# Mutating a minibinder against 7,8-dihydroneopterin aldolase

The target was 7,8-dihydroneopterin aldolase, a folate biosynthesis enzyme, from a Poribacteria bacterium.

Target sequence: MDKITIKGIRFHGYHGIHSAERKIGQKYEVDLKISLDLSTAGKNDDLTKTIDYAKIVDMVLEIGTKRSFHLFEALAESIATQILTQTLAVKVQIAVKKLSPPIEIPINYAGVEITRTKNKIVRKNQA

Starting minibinder, 68 residues: MSFEEYLDVVREVKGHKGLLRMILRHFLEKNGVENAEEIMRASKLMSADELFDFLIALIKRVKKERSQ

A model of the two together, with the target as the first chain:
């Protein structure tokens, strides 16, 4: 399936299980692969049949800087849900990286990668 | 974040080298401290107590420099 790719969305976010992480924050990086059929938009030069990547970046920055999650899994889930519910996207792959994880041994990053499909999210659950 | 808020958070996490290094990186970037990468590399070799003392002293020094 065709994809729109957006890589290297960086922002300062306030997420983590430690209160210091949520007070100080750190740099995050988000990568996206957004699946949809692009054939109509491409054949007809029709902006109504695709996704505005600038709007996607705005969604990521809004969630990433204005919300505070304990888990970067929850941050990733929230972004995926917003994209699937507000756009023509059929499927989204999202990677979220914490670039200064607070562990004693230095590492380059800690991250999570998830894949979500539109119809399964709506029925996931719950009470 | 104010300098006093930095000092409060640093004191809150005394003994936790990972959190101290996270705060150090943020402080260096926020305040545009020269040689930030060298300082981060040197912090790998410090104990948690050494890093705590270093970070407190760094924050106070930058605060003094900026209050002129």
């Amino acid at each position: 399936m065709d994809k729109i790719t957006i890589k290297g969305i960086r922002f300062h976010g306030y997420h983590g299980i430690h209160s210091a992480e949520r007070k100080i924050g750190q740099k995050y990086e988000v990568d996206l692969k957004i699946s949809l059929d692009l054939s109509t938009a491409g054949k007809n030069d029709d902006l109504t049949k695709t996704i505005d990547y600038a709007k996607i970046v705005d969604m990521v920055l809004e969630i990433g800087t204005k919300r505070s999650f304990h888990l970067f899994e929850a941050l990733a889930e929230s972004i995926a849900t917003q994209i699937l519910t507000q756009t023509l996207a059929v499927k989204v792959q999202i990677a979220v990286k914490k670039l200064s994880p607070p562990i004693e041994i230095p590492i380059n990053y800690a991250g999570v990668e998830i894949t979500r499909t539109k119809n399964k999210i709506v029925r996931k659950n719950q009470a | 974040m104010s300098f006093e808020e930095y000092l409060d958070v640093v004191r809150e996490v005394k003994g936790h080298k990972g959190l101290l290094r996270m705060i150090l990186r943020h402080f260096l970037e926020k305040n545009g401290v020269e040689n930030a990468e060298e300082i981060m590399r040197a912090s790998k070799l410090m104990s948690a107590d050494e890093l705590f003392d270093f970070l407190i002293a760094l924050i106070k020094r930058v605060k003094k420099e900026r209050s002129q």

The site on the target comprised a helical stretch (S19, A20, E21, K23 and I24), the flanking H18, G25 and Q26, and a loop carrying P102, I103 and E104. All structures and binding outcomes here were computed, and none was measured. Each mutant was made from the best binder so far, the incumbent, and compared with it.

## H to R at position 16, H to D at position 26

This mutant was a better predicted binder and became the incumbent. Binder H16 had only grazed target H18, whereas the longer R16 hydrogen-bonded to it. Binder H26 had lain against target H12 and I24, and D26 kept only I24.

Elsewhere, binder L19 gained target E21, and binder I23 gained target A20 and I24. Binder Y6 and V9 left target I24, and binder E12 lost its salt bridge to target K23. The new hydrogen bond may have helped, but neither mutation was tested alone.

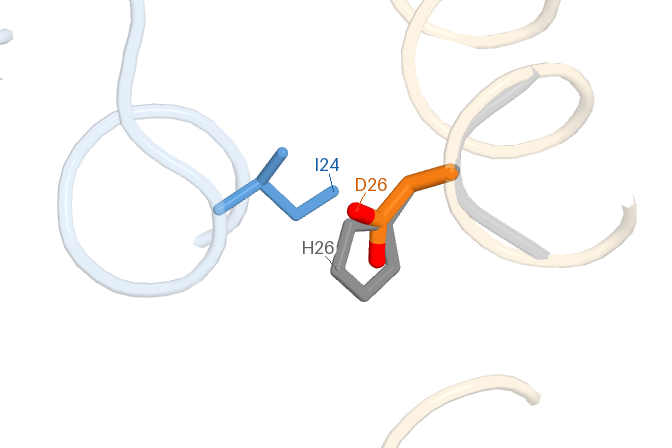
H to D at position 26 near target I24, with the old binder overlaid on the new pose, the old side chain gray, the new one orange and the target blue. Each close-up shows one of several predicted models, with close polar atoms joined by dashes; the text follows the consensus of the predictions, so the two can differ.

## I to L at position 23

Predicted affinity was lower, so isoleucine stayed. Both side chains rested against target A20 and I24, and the contacts did not explain the difference. Isoleucine branches closer to the backbone and may have fitted this patch more snugly.

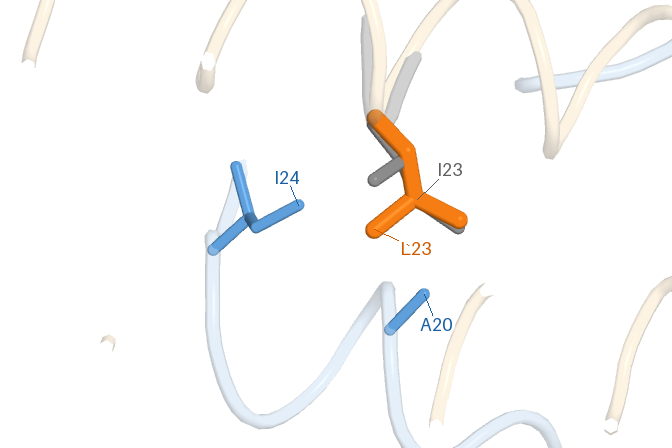
I to L at position 23, beside target A20 and I24.

## V to S at position 9, R to S at position 16

The modelled interaction got weaker, and the pair was dropped. Binder V9 had touched target A20, and binder R16 had hydrogen-bonded to target H18. The mutant could not be placed reliably, leaving its contacts unknown. Small, polar serine was plausibly a poor substitute for a hydrophobic contact, a long hydrogen-bond donor, or both.

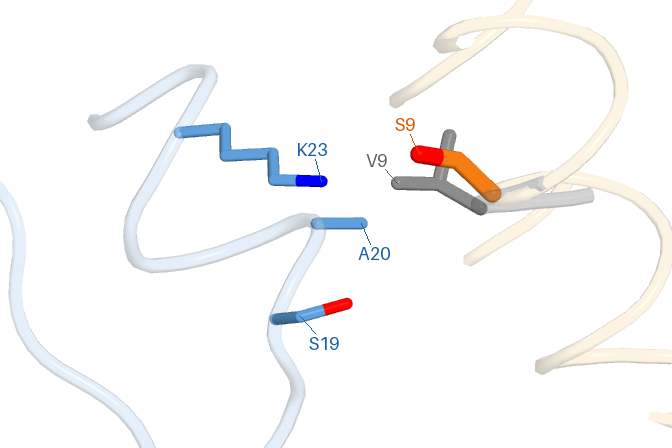
V to S at position 9, with target S19, A20 and K23.

## V to I at position 9

Predicted affinity was higher, and I9 was carried forward. Valine had reached only target A20, while isoleucine touched both A20 and I24. Its one extra carbon probably buried more of this hydrophobic face of the target helix.

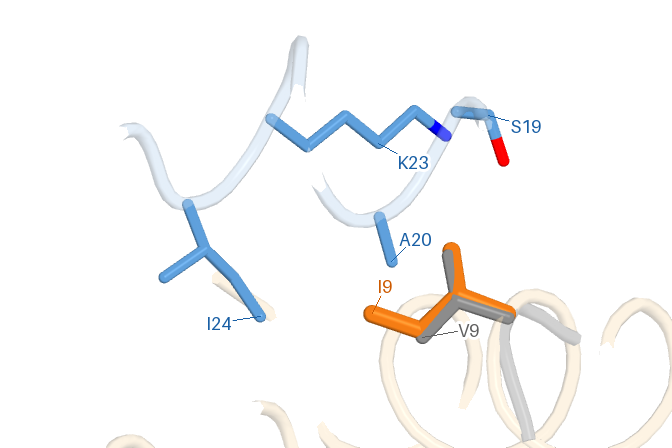
V to I at position 9, with target S19, A20, K23 and I24.

## I to V at position 9, E to L at position 12

The result was a far poorer predicted binder, and the incumbent stood. No dependable complex emerged. Returning to valine presumably gave up the reach to target I24, and leucine's side chain could not reproduce the hydrogen bond from binder E12 to target S19. The size of the loss suggested a cost beyond the reversion alone.

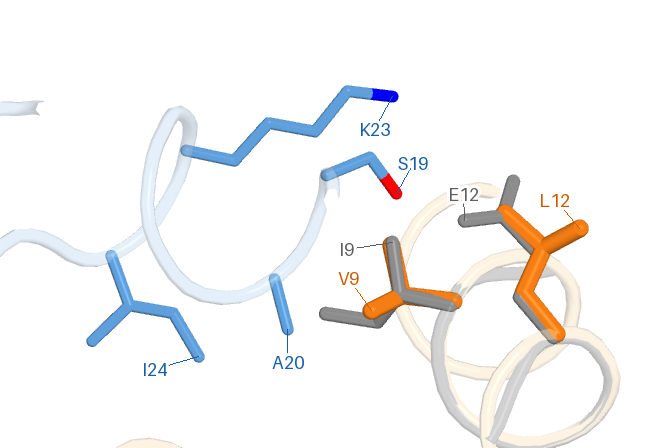
I to V at position 9 and E to L at position 12, overlaid on the earlier pose with target S19, A20, K23 and I24.

## M to A at position 1

The modelled interaction got much weaker, so methionine was retained. Binder M1 had lain against target K23, whereas alanine merely brushed target I24. Binder Y6 gained target I24, binder I9 gained target K23, and binder E12 traded its hydrogen bond to target S19 for a salt bridge with K23. Binder L19 lost target E21, and binder I23 lost target A20.

Methionine can cover the hydrocarbon stem of a lysine, and losing that cover may have let the binder shift. The new contacts evidently did not compensate.

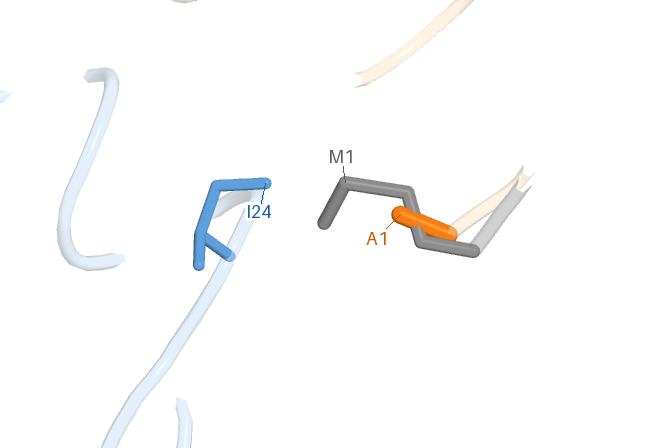
M to A at position 1 near target I24, with the old binder overlaid on the new pose.

## V to Q at position 13, M to Q at position 22

Predicted affinity was far lower, and neither mutation was kept. Binder V13 had scarcely reached target H18, but binder M22 had nestled among target E21, I24 and P102. The mutant's placement was uncertain. A polar amide in methionine's largely hydrophobic seat seemed the likelier problem, although the two effects were not separated.

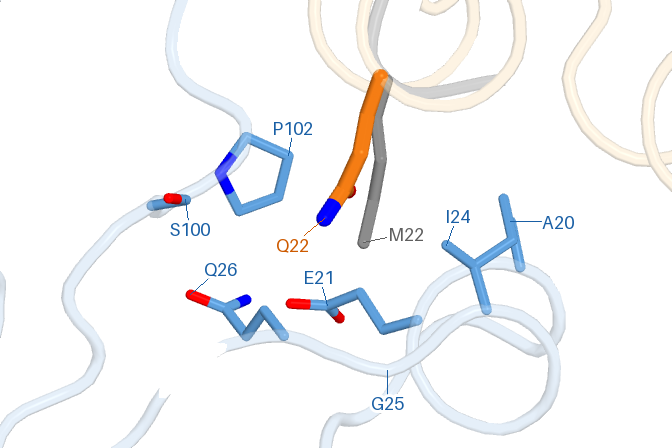
M to Q at position 22, among target residues including E21, I24 and P102.

## M to F at position 22, I to M at position 23

This pair made a much poorer predicted binder and was set aside. Binder F22 kept methionine's partners and added target Q26 and S100. Binder M23 held target I24 but lost A20. Binder M1 and Y6 also gained target I24 and binder I9 gained target K23, while binder L19 lost target E21.

A wider spread of contacts thus did not ensure a better design. The rigid ring may have displaced the helix, or the lost contact with target A20 may have mattered.

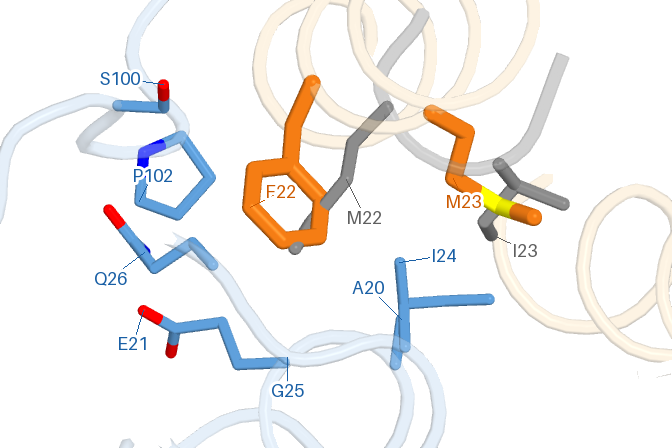
M to F at position 22 and I to M at position 23, with target residues including A20, I24, Q26 and P102.

## E to M at position 12, I to E at position 23

The modelled interaction became far weaker, leaving the incumbent in place. There was no trustworthy pose to inspect. Methionine removed the carboxylate that had hydrogen-bonded to target S19, and glutamate put a charge where binder I23 had covered target A20 and I24. Either mismatch could have been costly.

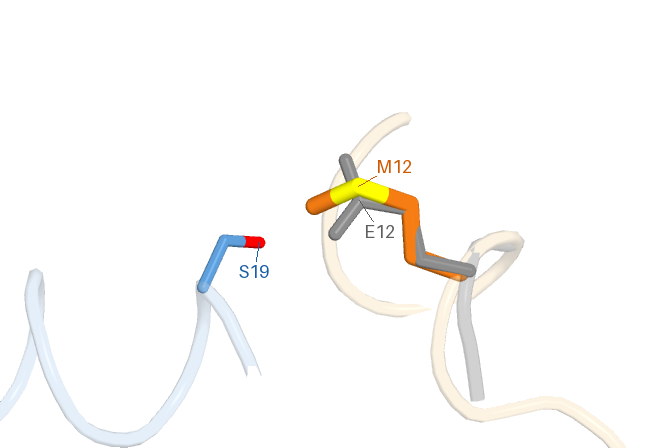
E to M at position 12, overlaid on the earlier pose beside target S19.

## K to V at position 17, D to L at position 26

Predicted affinity was much lower, and the mutant was discarded. Binder K17 had leaned on target E104 and binder D26 on target I24, but the new arrangement could not be resolved. Valine removed a positive charge near an acidic residue and suits helices less well. Leucine looked compatible with target I24, yet any benefit failed to rescue the pair.

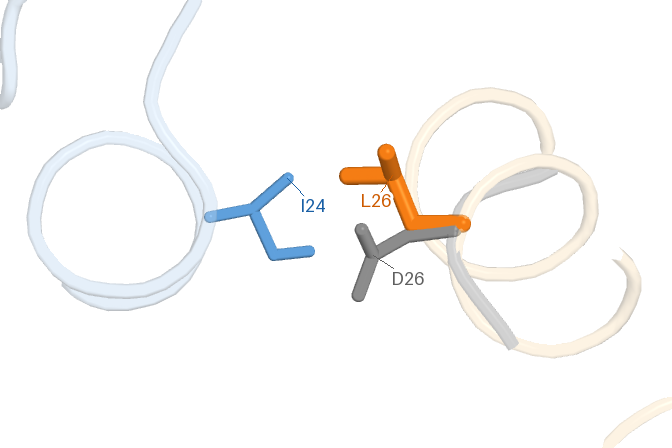
D to L at position 26, overlaid on the earlier pose beside target I24.

## E to Y at position 37

Predicted affinity was essentially unchanged, and glutamate stayed. Neither side chain at this position in the binder's third helix made a lasting target contact, which probably explained the indifference.

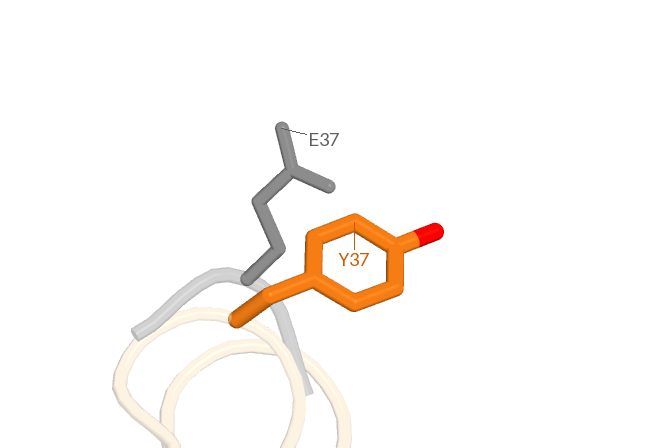
E to Y at position 37, with no target residue close enough to draw.

## V to A at position 13, L to R at position 45

This mutant was a far better predicted binder and took over as the incumbent. Binder V13 had skimmed target H18, while A13 had no persistent contact. Position 45, in the third helix, had none before or after. However, binder I9 gained target S19 and binder R16 settled against target H18, as binder L19 lost target E21.

Small, helix-friendly alanine may have let its neighbours sit closer, or arginine may have acted through the binder's fold or charge. The contacts did not clearly account for so large a gain, and neither mutation could be credited alone.

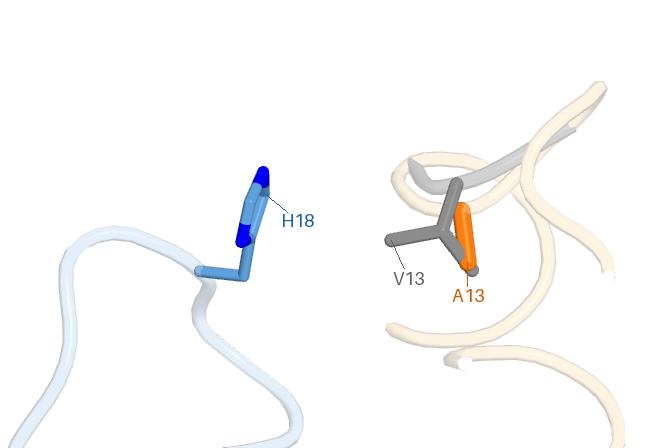
V to A at position 13, with target H18.

## N to G at position 35

The modelled interaction stayed about the same, and glycine was not adopted. Neither residue in this binder loop engaged the target steadily, and the extra flexibility apparently mattered little.

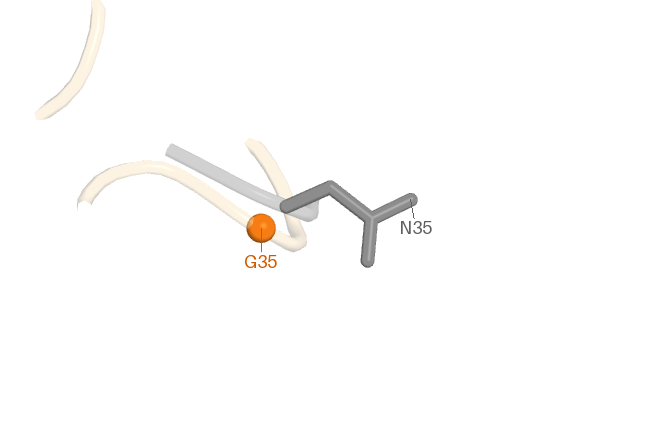
N to G at position 35, with no target residue near enough to show.

## L to F at position 19, D to T at position 26

A much poorer predicted binder resulted, so both mutations were dropped. Binder L19 had bridged target H18 and P102, and binder D26 had touched target I24. With no reliable pose, the cause remained conjecture: phenylalanine may have been too bulky, or branched threonine may have disturbed the second helix.

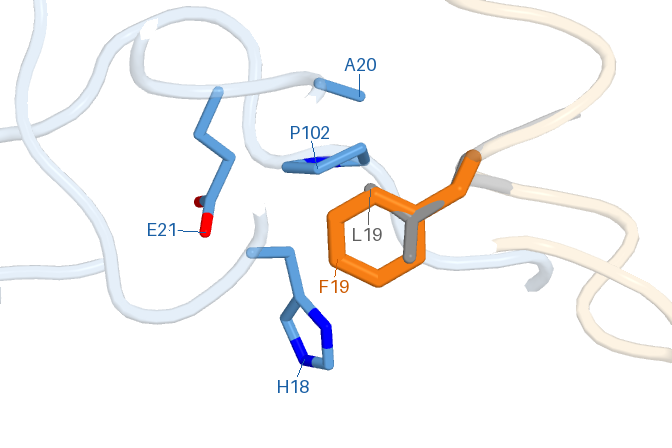
L to F at position 19, with target H18, A20, E21 and P102.

## G to I at position 18, M to V at position 22

Predicted affinity was far lower, and the incumbent held. Binder G18 had lightly touched target P102, I103 and E104, and I18 made fuller contact with P102 and E104. Binder V22 kept target I24 but lost E21 and P102. Binder R16 also lost its packing against target H18, as did binder K17 against target E104. Added bulk at position 18 may have propped the helix away, while valine probably lacked methionine's reach.

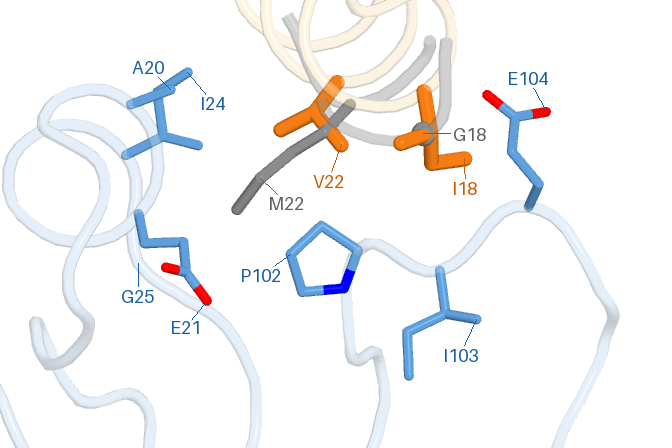
G to I at position 18 and M to V at position 22, with target residues including E21, I24, P102 and E104.

## K to A at position 17, I to A at position 23

The modelled interaction got weaker, and the alanines were not kept. Binder A17 retained only a trace of lysine's contact with target E104. Binder A23 lost target A20 and hardly reached I24. Binder R21 gained a hydrogen bond to the backbone of target E104, and binder M22 gained target Q26, but these apparently did not repay the lost packing.

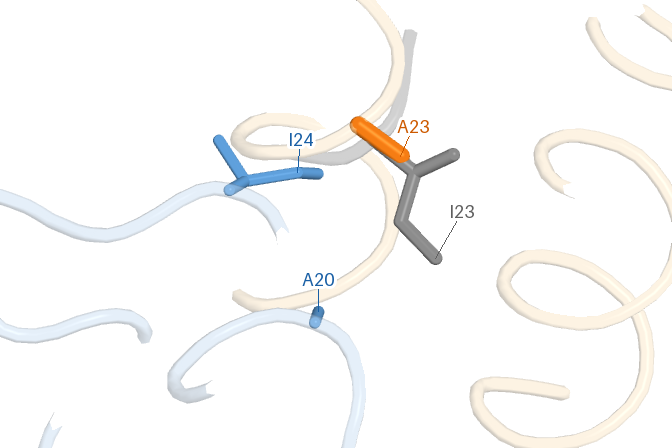
I to A at position 23, with target A20 and I24.

## The resulting design

Best design overall: MSFEEYLDIVREAKGRKGLLRMILRDFLEKNGVENAEEIMRASKRMSADELFDFLIALIKRVKKERSQ

It carried V to I at position 9, V to A at position 13, H to R at position 16, H to D at position 26 and L to R at position 45. It was a far better predicted binder than the start, with a confidently modelled interface that also included a salt bridge from binder E5 to target K23.

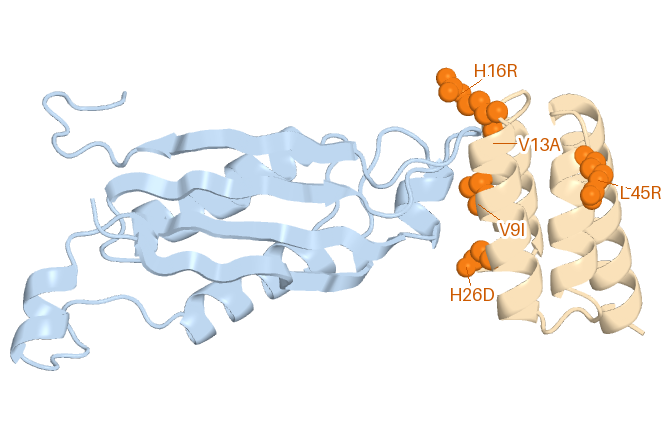
The final complex, with the target pale blue, the binder pale orange and side chains that differ from the start as orange spheres.

## What this target wants from a binder

The predictions favored closely fitted hydrophobic side chains against the target helix. Single mutations supported isoleucine at binder positions 9 and 23, over target A20 and I24, and methionine at position 1, against target K23.

Paired mutations gave less certain support for the rest. They favored flexible binder M22 between target E21, I24 and P102, and binder L19 between target H18 and P102. Around that core, binder E12 offered a hydrogen bond to target S19, the long basic binder residues R16 and K17 met target H18 and E104, and short binder D26 edged target I24. Small residues at binder positions 13 and 18 also belonged to the best design, with A13 tested only alongside R45.

The predictions disfavored shortening binder M1, along with combinations that put polar residues at positions 9, 22 or 23, aromatic rings at 19 or 22, hydrophobic residues at 12, or smaller ones at 17, 22 or 23. The mutations at binder positions 35 and 37, away from the interface, made little difference.